Mutations in a nanobody designed against a YheU family protein

The target is a YheU family protein from Gammaproteobacteria.

Target sequence, possibly a single domain: MSGRFVEVPHRMLPGETLDALLEAFVTRQGYDTTDTGDGMRGWVGQLKRQLERGELVIAHDLETETTEVMTLTQWRAFGRDLADDEEG

Starting nanobody, numbered sequentially along the chain: QVQLQESGGGLVQPGGSLRLSCAASGFTFSTILDYWVRQAPEKGLEWVSVIYGDGGETYYADSVKGRFTVSRDNAKNTLYLQMNSLKPEDAAQYYCAKLLFLPGYGLPHVRGQGTQVTVSS

Here is the predicted structure of the unmutated complex.
């Protein structure tokens, strides 16, 4: 499973495409926009900063053919679950 | 609009080689990823190999590392998979796929019809 996810580097995406992807993610995940100053724009800005810091990853699942935004922790958990269970 | 057609499958003996091709036609968007997946009977899809659109960095599933090589010829809009030292467990329907982008649009995904690889002992 971990190997079936590959990173889509956010820097490959033009800003309009990245914005649209992140807006769709915010909407689909049901993030609480009250934690930002500008609702959707505030959330998108935070996500961009997290992407720049490596705290978020845009991942493509090669086997379900879907693209998702996930945290670094989620990304690593998929890797550990499939590679082996040595790092528990 | 973008269409993918795989070819080059067939019957091969264990230890043999095949080269799969994936020809892209139609209008082309910018490519994020080109990749190969495979499906054996009564099994799910299994990823095989990935090549990135922006620098040609490649990745391989552990089961094929050292035996398979993915490449792309941009002048021909063709993705390749060179498969060497084939094993019975490599027998599957092989599909090529692309993850694309278009400014102001989502990330379109296309997959071909597949080509069959059979490895007989």
């Amino acid at each position: 499973m971990s190997g079936r996810f590959v990173e889509v580097p956010h820097r490959m995406l033009p800003g309009e495409t990245l914005d649209a992807l992140l807006e769709a993610f915010v909407t689909r995940q049901g993030y609480d926009t009250t934690d930002t100053g500008d609702g959707m724009r505030g959330w998108v800005g935070q996500l961009k900063r997290q992407l720049e810091r490596g705290e978020l990853v845009i991942a493509h699942d090669l086997e379900t053919e879907t693209t998702e935004v996930m945290t670094l922790t989620q990304w690593r958990a998929f890797g550990r679950d499939l590679a082996d269970d040595e790092e528990g | 609009q973008v269409q993918l057609q795989e070819s080059g499958g067939g019957l091969v003996q264990p230890g043999g080689s095949l080269r799969l091709s994936c020809a892209a036609s139609g209008f082309t968007f910018s490519t994020i990823l080109d990749y190969w997946v495979r499906q054996a009977p009564e099994k799910g899809l299994e990823w095989v190999s990935v090549i990135y659109g922006d620098g040609g960095e490649t990745y391989y599933a552990d089961s094929v590392k050292g035996r398979f090589t993915v490449s792309r010829d941009n002048a021909k809009n063709t993705l390749y998979l060179q498969m060497n030292s084939l094993k019975p467990e490599d027998a599957a329907q092989y599909y090529c796929a692309k993850l694309l982008f278009l400014p102001g649009y989502g990330l379109p995904h296309v997959r071909g019809q597949g080509t069959q690889v059979t490895v007989s002992s």

All structures and effects on binding described here are computed, and none is measured.

Mutant 1 combines p.Leu33Tyr in CDR1 with p.Pro103Gln in CDR3 and gives a large predicted loss against the starting nanobody, which remains the working design. Binder Leu33 rests against the target strand residues Val6 and His60, whereas Pro103 only grazes the target. The mutant cannot be placed reliably, so its contacts are unknown. A tyrosine ring may be too bulky for the space leucine fills.

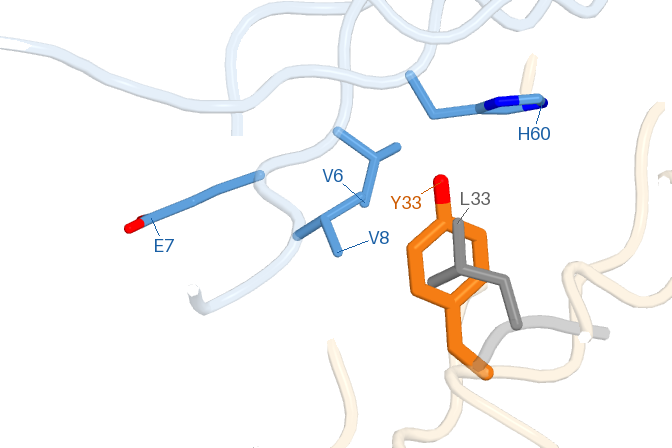
The p.Leu33Tyr mutation, with the old side chain in gray, the new in orange, and target Val6, Glu7, Val8 and His60 in blue. Each close-up shows one of several predicted models, with close polar atoms joined by dashes; the description keeps to bonds found in a majority of the models.

Mutant 2, with p.Tyr35Lys and p.Tyr105Phe, is predicted to be harmful. Binder Tyr35 hydrogen bonds to target His60 and lies against His60 and Leu62. Lysine keeps the bond and adds a salt bridge to target Glu65 but gives up the packing, which suggests that a charge pair does not replace the ring. Binder position 105 has little contact to lose, while Trp47 and Arg111 stop packing against target Gly3 and Glu65, respectively.

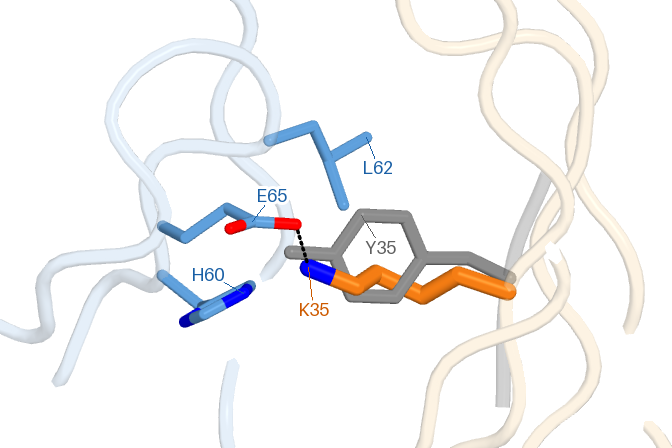
The p.Tyr35Lys mutation beside target His60, Leu62 and Glu65.

In mutant 3, p.Gly104Lys and p.His109Gln have a neutral predicted effect and are not retained. Binder His109 contacts target Glu65; glutamine adds a hydrogen bond to it and also reaches target His60. Meanwhile binder Leu33 loses its contact with His60, and position 104 stays at the margin of the interface.

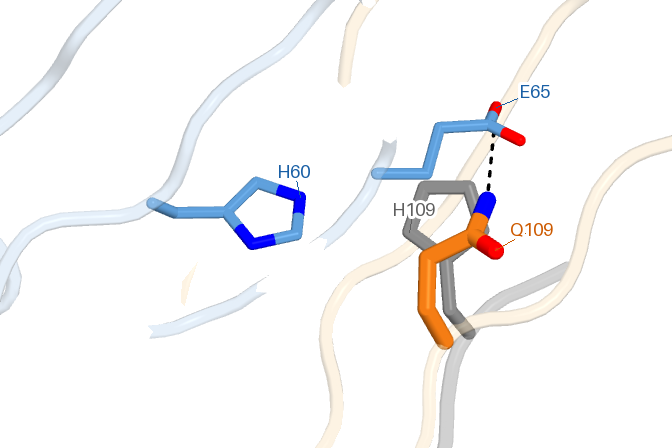
The p.His109Gln mutation with target His60 and Glu65.

Mutant 4 carries p.Phe101Leu and p.His109Asn, yields a predicted gain and becomes the working design. Binder Leu101 keeps the contact with target Pro14 and exchanges Leu13 for the helical Thr17. Binder Asn109 still meets target Glu65, and its short amide side chain now also touches and hydrogen bonds to His60. Either mutation could account for the gain, which comes even though binder Ile32 loses target Leu13 and binder Leu107 loses target Leu21 and Thr67.

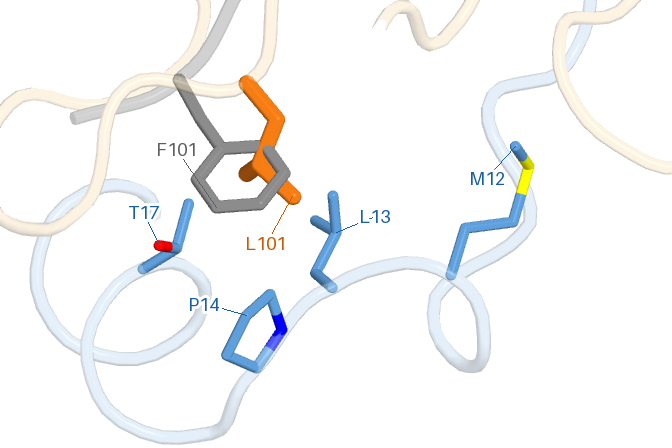
The p.Phe101Leu mutation near target Met12, Leu13, Pro14 and Thr17.

Mutant 5 adds p.Gly53Ala and p.Leu101Tyr, which are predicted to be harmless but bring no benefit and are not kept. Binder position 53 makes no lasting contact either way. Tyr101 lies on target Leu13 and Pro14, as the original phenylalanine does, instead of Pro14 and Thr17, and binder Ile32 regains Leu13. This nonpolar target loop appears to accept either a ring or a branched chain.

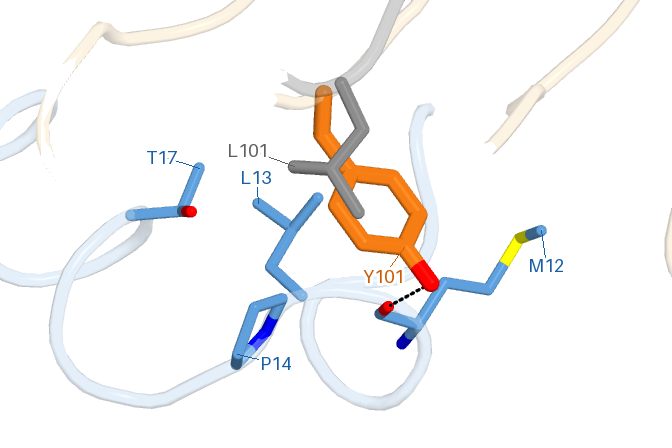
The p.Leu101Tyr mutation with target Met12, Leu13, Pro14 and Thr17.

For mutant 6, comprising p.Leu101Glu, p.Gly106Tyr and p.Asn109Tyr, the predicted effect is strongly negative. Binder Glu101 keeps only target Pro14, and Tyr106 finds no stable partner. Binder Tyr109 extends to target Leu62 but lacks the hydrogen bond to His60. The nanobody shifts, gaining contacts with target Leu13 and Leu62 and losing others with Met1, Val6 and Val8. Both the charge beside a nonpolar loop and the added bulk are plausible causes.

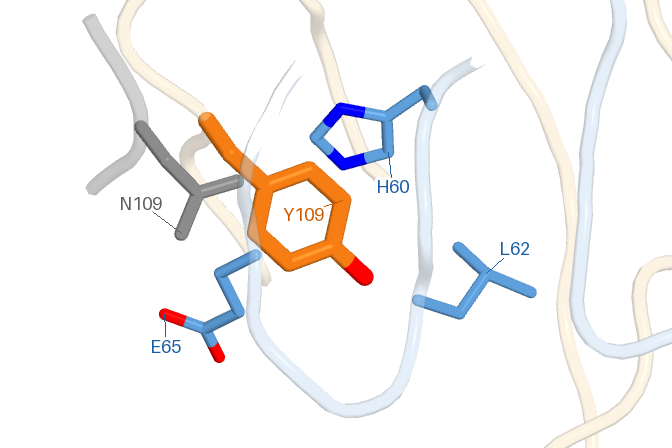
The p.Asn109Tyr mutation beside target His60, Leu62 and Glu65.

Mutant 7 introduces p.Leu102Asp and p.Leu107Lys, resulting in a predicted loss. Binder position 102 only brushes target Thr17 in either form, but Lys107 abandons the contact that leucine makes with target Leu13. Several other contacts rearrange, and the hydrogen bond from binder Asn109 to target His60 disappears. Replacing two nonpolar side chains with charged ones may unsettle the seating of CDR3.

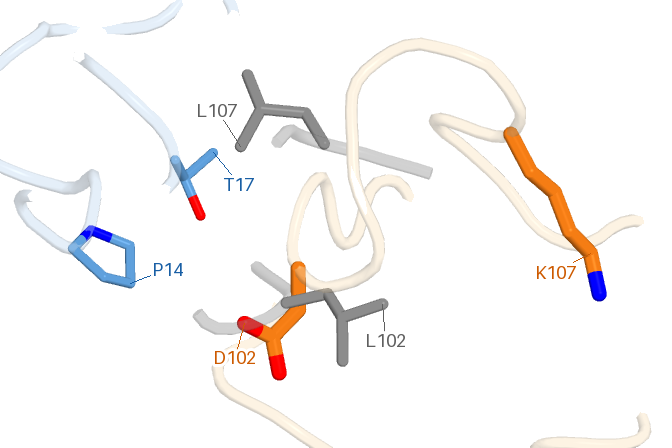
The p.Leu107Lys and p.Leu102Asp mutations near target Pro14 and Thr17, with the old binder superposed on the new pose.

The CDR2 mutations of mutant 8, p.Tyr52Met, p.Gly53Ala and p.Gly55Asn, are together predicted to be helpful and enter the working design. Binder Tyr52 lies against target Val6, Glu7 and Pro9 and hydrogen bonds to the Glu7 backbone, whereas methionine only skims these residues. Binder positions 53 and 55 have no consistent partner before or after, and Leu107 recovers target Thr67. The contacts do not readily explain the gain, although replacing two glycines might make the loop less flexible.

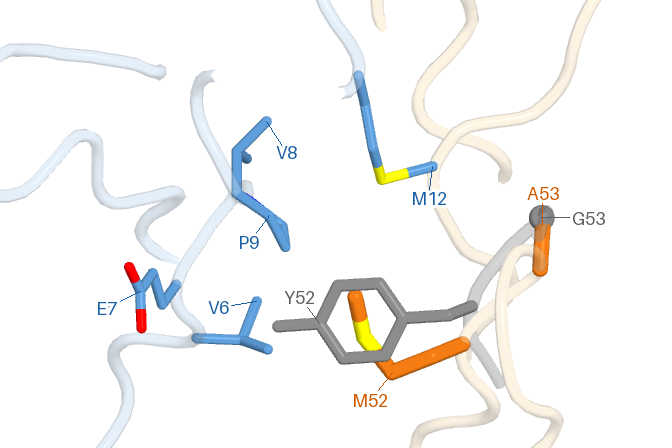
The p.Tyr52Met and p.Gly53Ala mutations with target Val6 to Pro9 and Met12.

Mutant 9 combines p.Leu33Thr, p.Tyr35Thr and p.Tyr59Gly, and the predicted loss is large. In the working design, binder Leu33 meets target Val6, Tyr35 engages target His60 and Leu62, and Tyr59 rests on target Met1. No dependable binding arrangement emerges for the mutant. Shrinking all three side chains probably removes too much packing surface, but their shares cannot be separated.

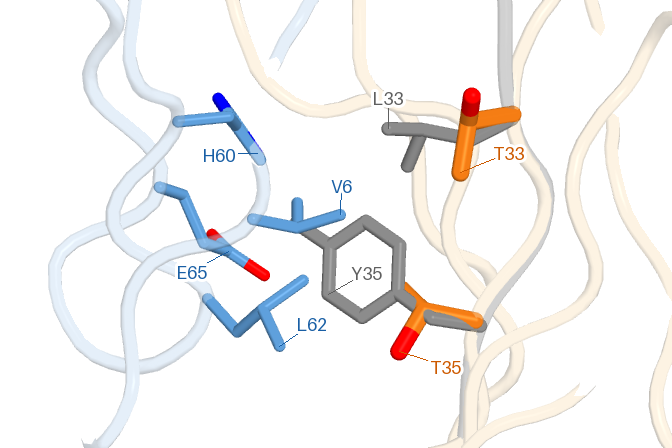
The p.Tyr35Thr and p.Leu33Thr mutations, superposed on the earlier design's pose, with target Val6, His60, Leu62 and Glu65.

Mutant 10, with p.Tyr59Phe, p.Ala97Asp and p.Leu99His, is predicted to be very harmful. Beforehand, binder Tyr59 touches target Met1, Leu99 lies against target His60, and Ala97 has no regular contact. The mutant's position on the target is uncertain. Aspartate might disturb the base of CDR3, or histidine might fit less well than leucine against the target's histidine ring.

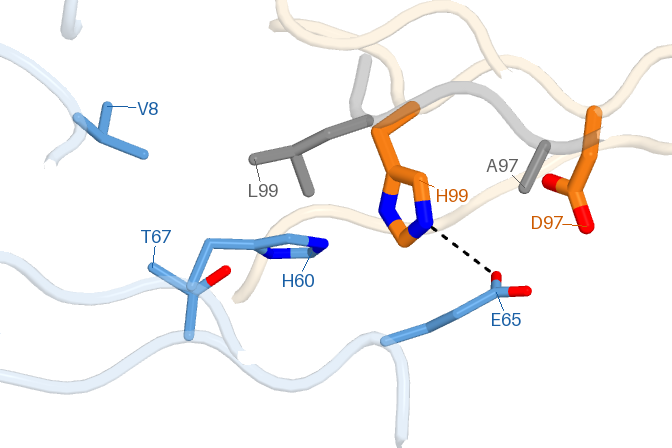
The p.Leu99His and p.Ala97Asp mutations with target Val8, His60, Glu65 and Thr67.

In mutant 11, p.Ile32Lys and p.Val50Met have a strongly negative predicted effect. Both replace branched nonpolar side chains with nonpolar partners: binder Ile32 sits on target Val8 and Met12, and binder Val50 on target Leu62. Burying a lysine charge there would probably be costly, and methionine may be too long, but the mutant yields no trustworthy complex in which to check either idea.

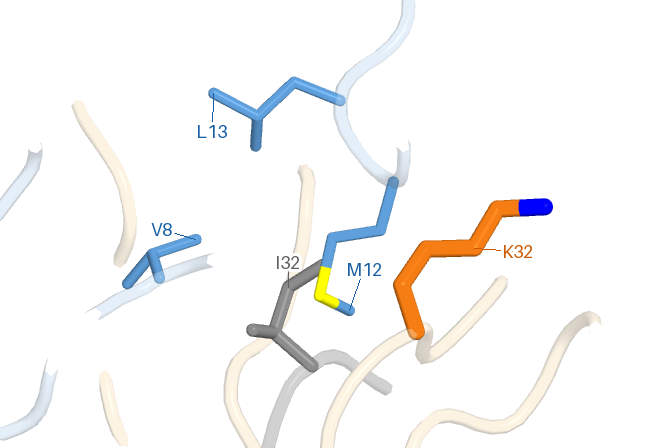
The p.Ile32Lys mutation beside target Val8, Met12 and Leu13.

Mutant 12 pairs p.Val50Thr with p.Asn109His and shows a large predicted loss. Binder His109 preserves the contacts of asparagine, including the hydrogen bond to target His60. Thr50, although about the size of valine, no longer holds target Leu62. Binder Tyr35 also disengages from target His60, and binder Ile32 from target Val8. This pattern casts suspicion on the polar hydroxyl at position 50, without isolating it.

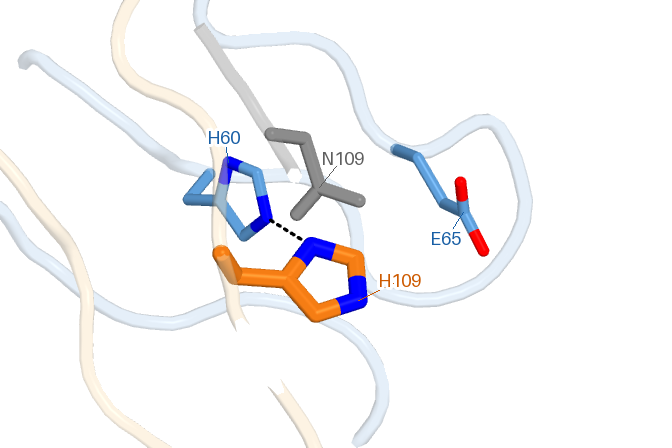
The p.Asn109His mutation with target His60 and Glu65.

Mutant 13 carries p.Leu99Gln and p.Leu101Phe, a pair predicted to be very harmful. Binder Gln99 stays against target His60 and hydrogen bonds to both His60 and Thr67, while binder Phe101 covers target Leu13, Pro14 and Thr17. Further contacts form elsewhere, so the contacts do not explain the result. One possibility is that stripping water from the glutamine amide costs more than its new bonds return.

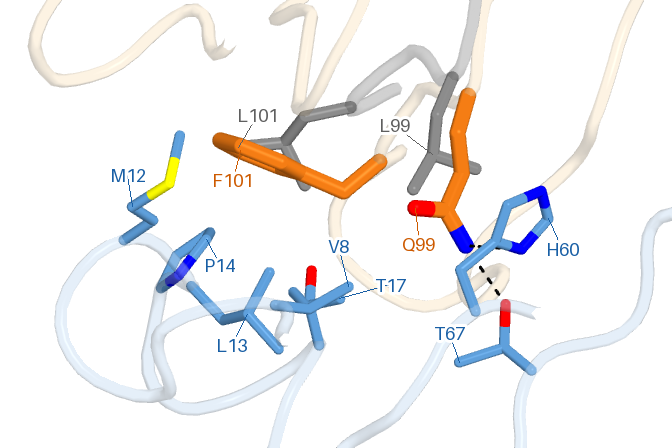
The p.Leu101Phe and p.Leu99Gln mutations with target residues including Leu13, Pro14, Thr17, His60 and Thr67.

With p.Val50Trp, p.Asp54Leu and p.Asn109Arg, mutant 14 incurs a large predicted loss. In the working design, binder Val50 contacts target Leu62, Asp54 contacts target Met12, and Asn109 contacts target His60 and Glu65. How the mutant would sit is unresolved. Tryptophan and arginine are much larger than the residues they replace, so crowding along target His60 to Glu65 is plausible, though the change at position 54 may contribute.

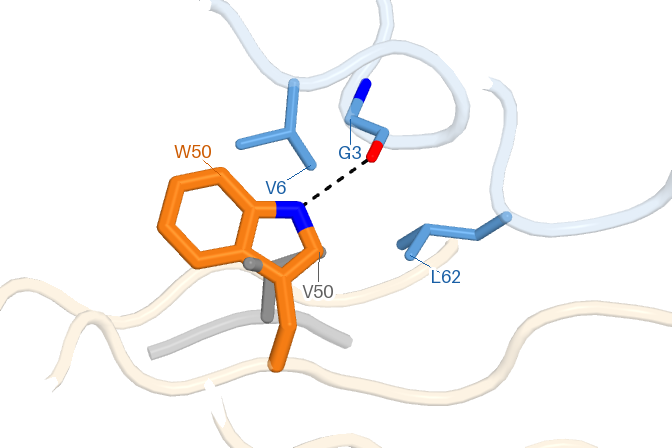
The p.Val50Trp mutation near target Gly3, Val6 and Leu62.

For mutant 15, with p.Leu102Ile and p.Pro108Gln, the predicted effect is positive, and both mutations join the working design. Neither CDR3 position makes a persistent target contact before or after, so direct interactions offer no explanation. Removing the backbone constraint of proline could help the neighbouring binder residues Leu107 and Asn109 settle, but this is conjecture.

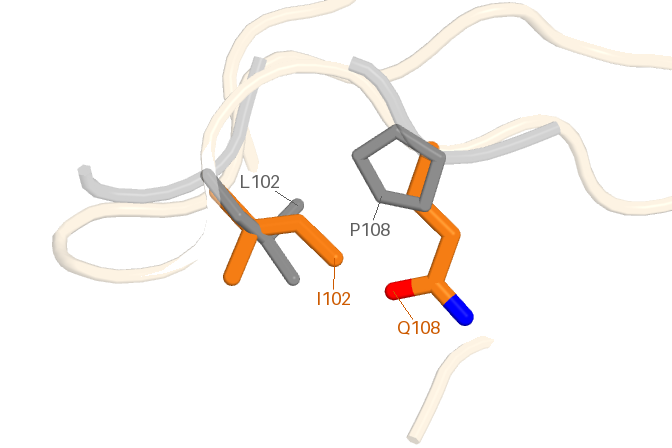
The p.Leu102Ile and p.Pro108Gln mutations, with no target residue near enough to draw.

Mutant 16 introduces p.Leu101Asn and p.Gly106Pro and is predicted to be harmful. Binder Asn101 keeps the contacts with target Pro14 and Thr17 and adds a hydrogen bond to Thr17. Binder Pro106 reaches target Ala20 and Leu21, where glycine only grazes Thr17, and binder Leu107 moves from target Thr67 to Val8. The loss is not evident from these contacts; polarity at position 101 or a constrained backbone at 106 may outweigh them.

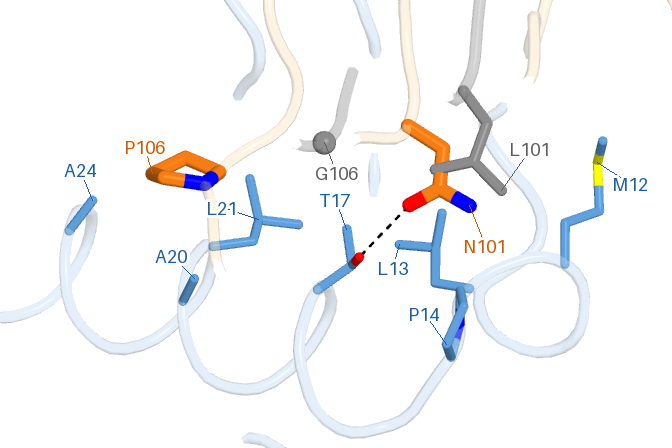
The p.Leu101Asn and p.Gly106Pro mutations with target residues including Pro14, Thr17, Ala20 and Leu21.

In mutant 17, p.Leu33Met, p.Leu101Phe and p.Asn109Thr produce a large predicted loss. Binder Met33 touches target His60 as well as Val6, binder Met52 gains Val6, and Phe101 has the same partners as leucine. Binder Thr109 keeps target Glu65 but neither touches nor bonds to His60. The altered surroundings of His60 may be responsible, although no single mutation can be blamed.

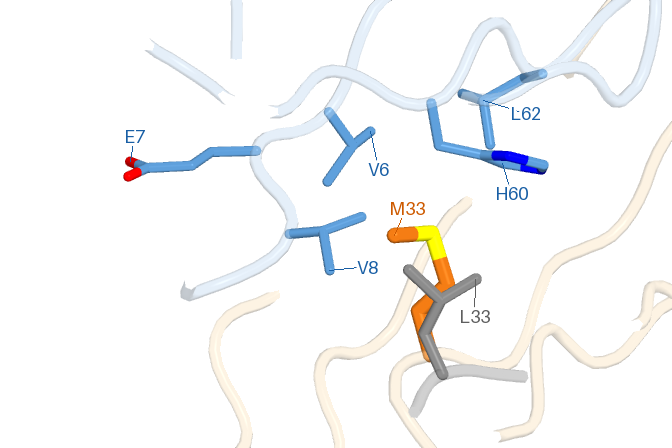
The p.Leu33Met mutation with target Val6, Glu7, Val8, His60 and Leu62.

Mutant 18 combines p.Leu99Trp and p.Leu101Asp, with a strongly negative predicted effect. Binder Leu99 normally lies against target His60, and binder Leu101 against target Pro14 and Thr17. The mutant has no well-defined placement. The bulky indole may not fit beside His60, and aspartate, like the glutamate of mutant 6, would bring a charge to a largely nonpolar patch.

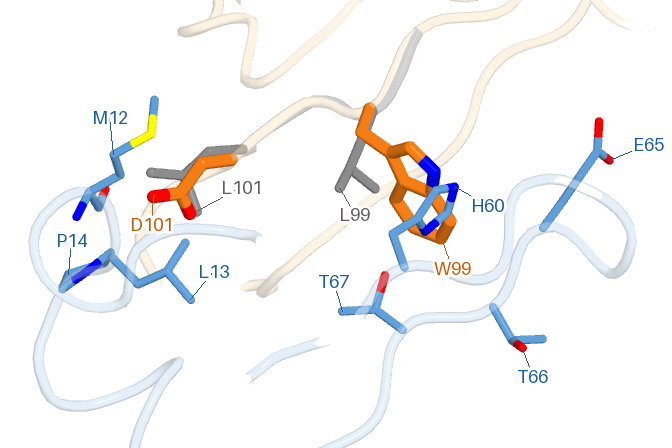
The p.Leu99Trp and p.Leu101Asp mutations, superposed on the earlier design's pose, with target residues including Leu13, Pro14, His60 and Thr67.

Mutant 19, with p.Gln108Leu and p.Asn109His, is predicted to be harmless without being helpful, and the working design is unchanged. Binder position 108 still has no regular partner. His109 keeps target Glu65 but loses His60, while binder Leu33 and Leu107 release target Val6 and Leu13, respectively. The hydrogen bond from position 109 therefore seems dispensable here, which strengthens the case against p.Val50Thr in mutant 12.

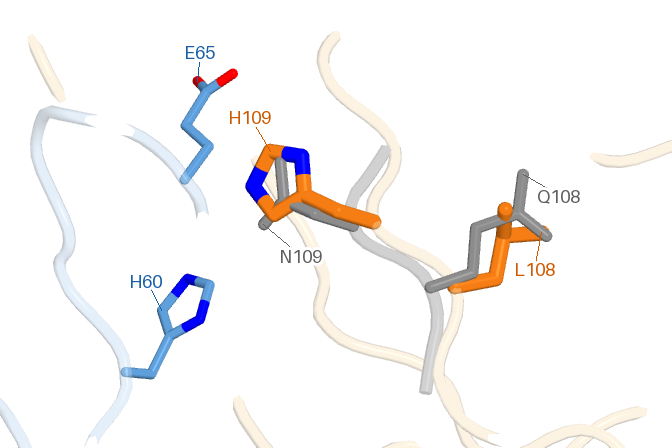
The p.Asn109His and p.Gln108Leu mutations with target His60 and Glu65.

The best design overall is mutant 15, which accumulates p.Tyr52Met, p.Gly53Ala, p.Gly55Asn, p.Phe101Leu, p.Leu102Ile, p.Pro108Gln and p.His109Asn. It shows a large predicted gain over the starting nanobody, and its interface is modelled with confidence.

Its sequence is: QVQLQESGGGLVQPGGSLRLSCAASGFTFSTILDYWVRQAPEKGLEWVSVIMADNGETYYADSVKGRFTVSRDNAKNTLYLQMNSLKPEDAAQYYCAKLLLIPGYGLQNVRGQGTQVTVSS

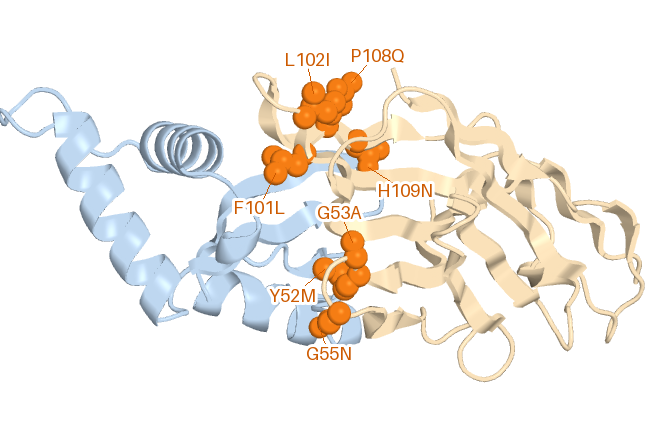
The whole final complex, with the target in pale blue, the binder in pale orange and side chains that differ from the start as orange spheres.

The predictions favor a binder that covers target His60 and Leu62 with closely fitting, mostly nonpolar side chains: Tyr35, which both packs and hydrogen bonds, the small Val50, and Leu99. Other aliphatic residues extend this surface, with binder Ile32 on target Val8 and Met12, Leu33 on target Val6, and Leu107 on target Leu13 and Thr67. Binder position 101, beside target Pro14, suits leucine and tolerates tyrosine. Near target Glu65, binder position 109 accepts asparagine, glutamine or histidine, and Arg111 supplies a salt bridge. The framework residues Leu45 and Trp47 hold target Glu63, although they, like Arg111, are never varied.

The predictions disfavor mutants that put charged or small polar groups at the nonpolar contact positions, or much larger side chains at binder positions 33, 50, 99 and 109. Additional hydrogen bonds or contacts do not reliably bring a predicted gain, whereas changes at peripheral CDR2 and CDR3 positions sometimes do. Because every mutant carries several mutations, these preferences for individual positions remain inferences.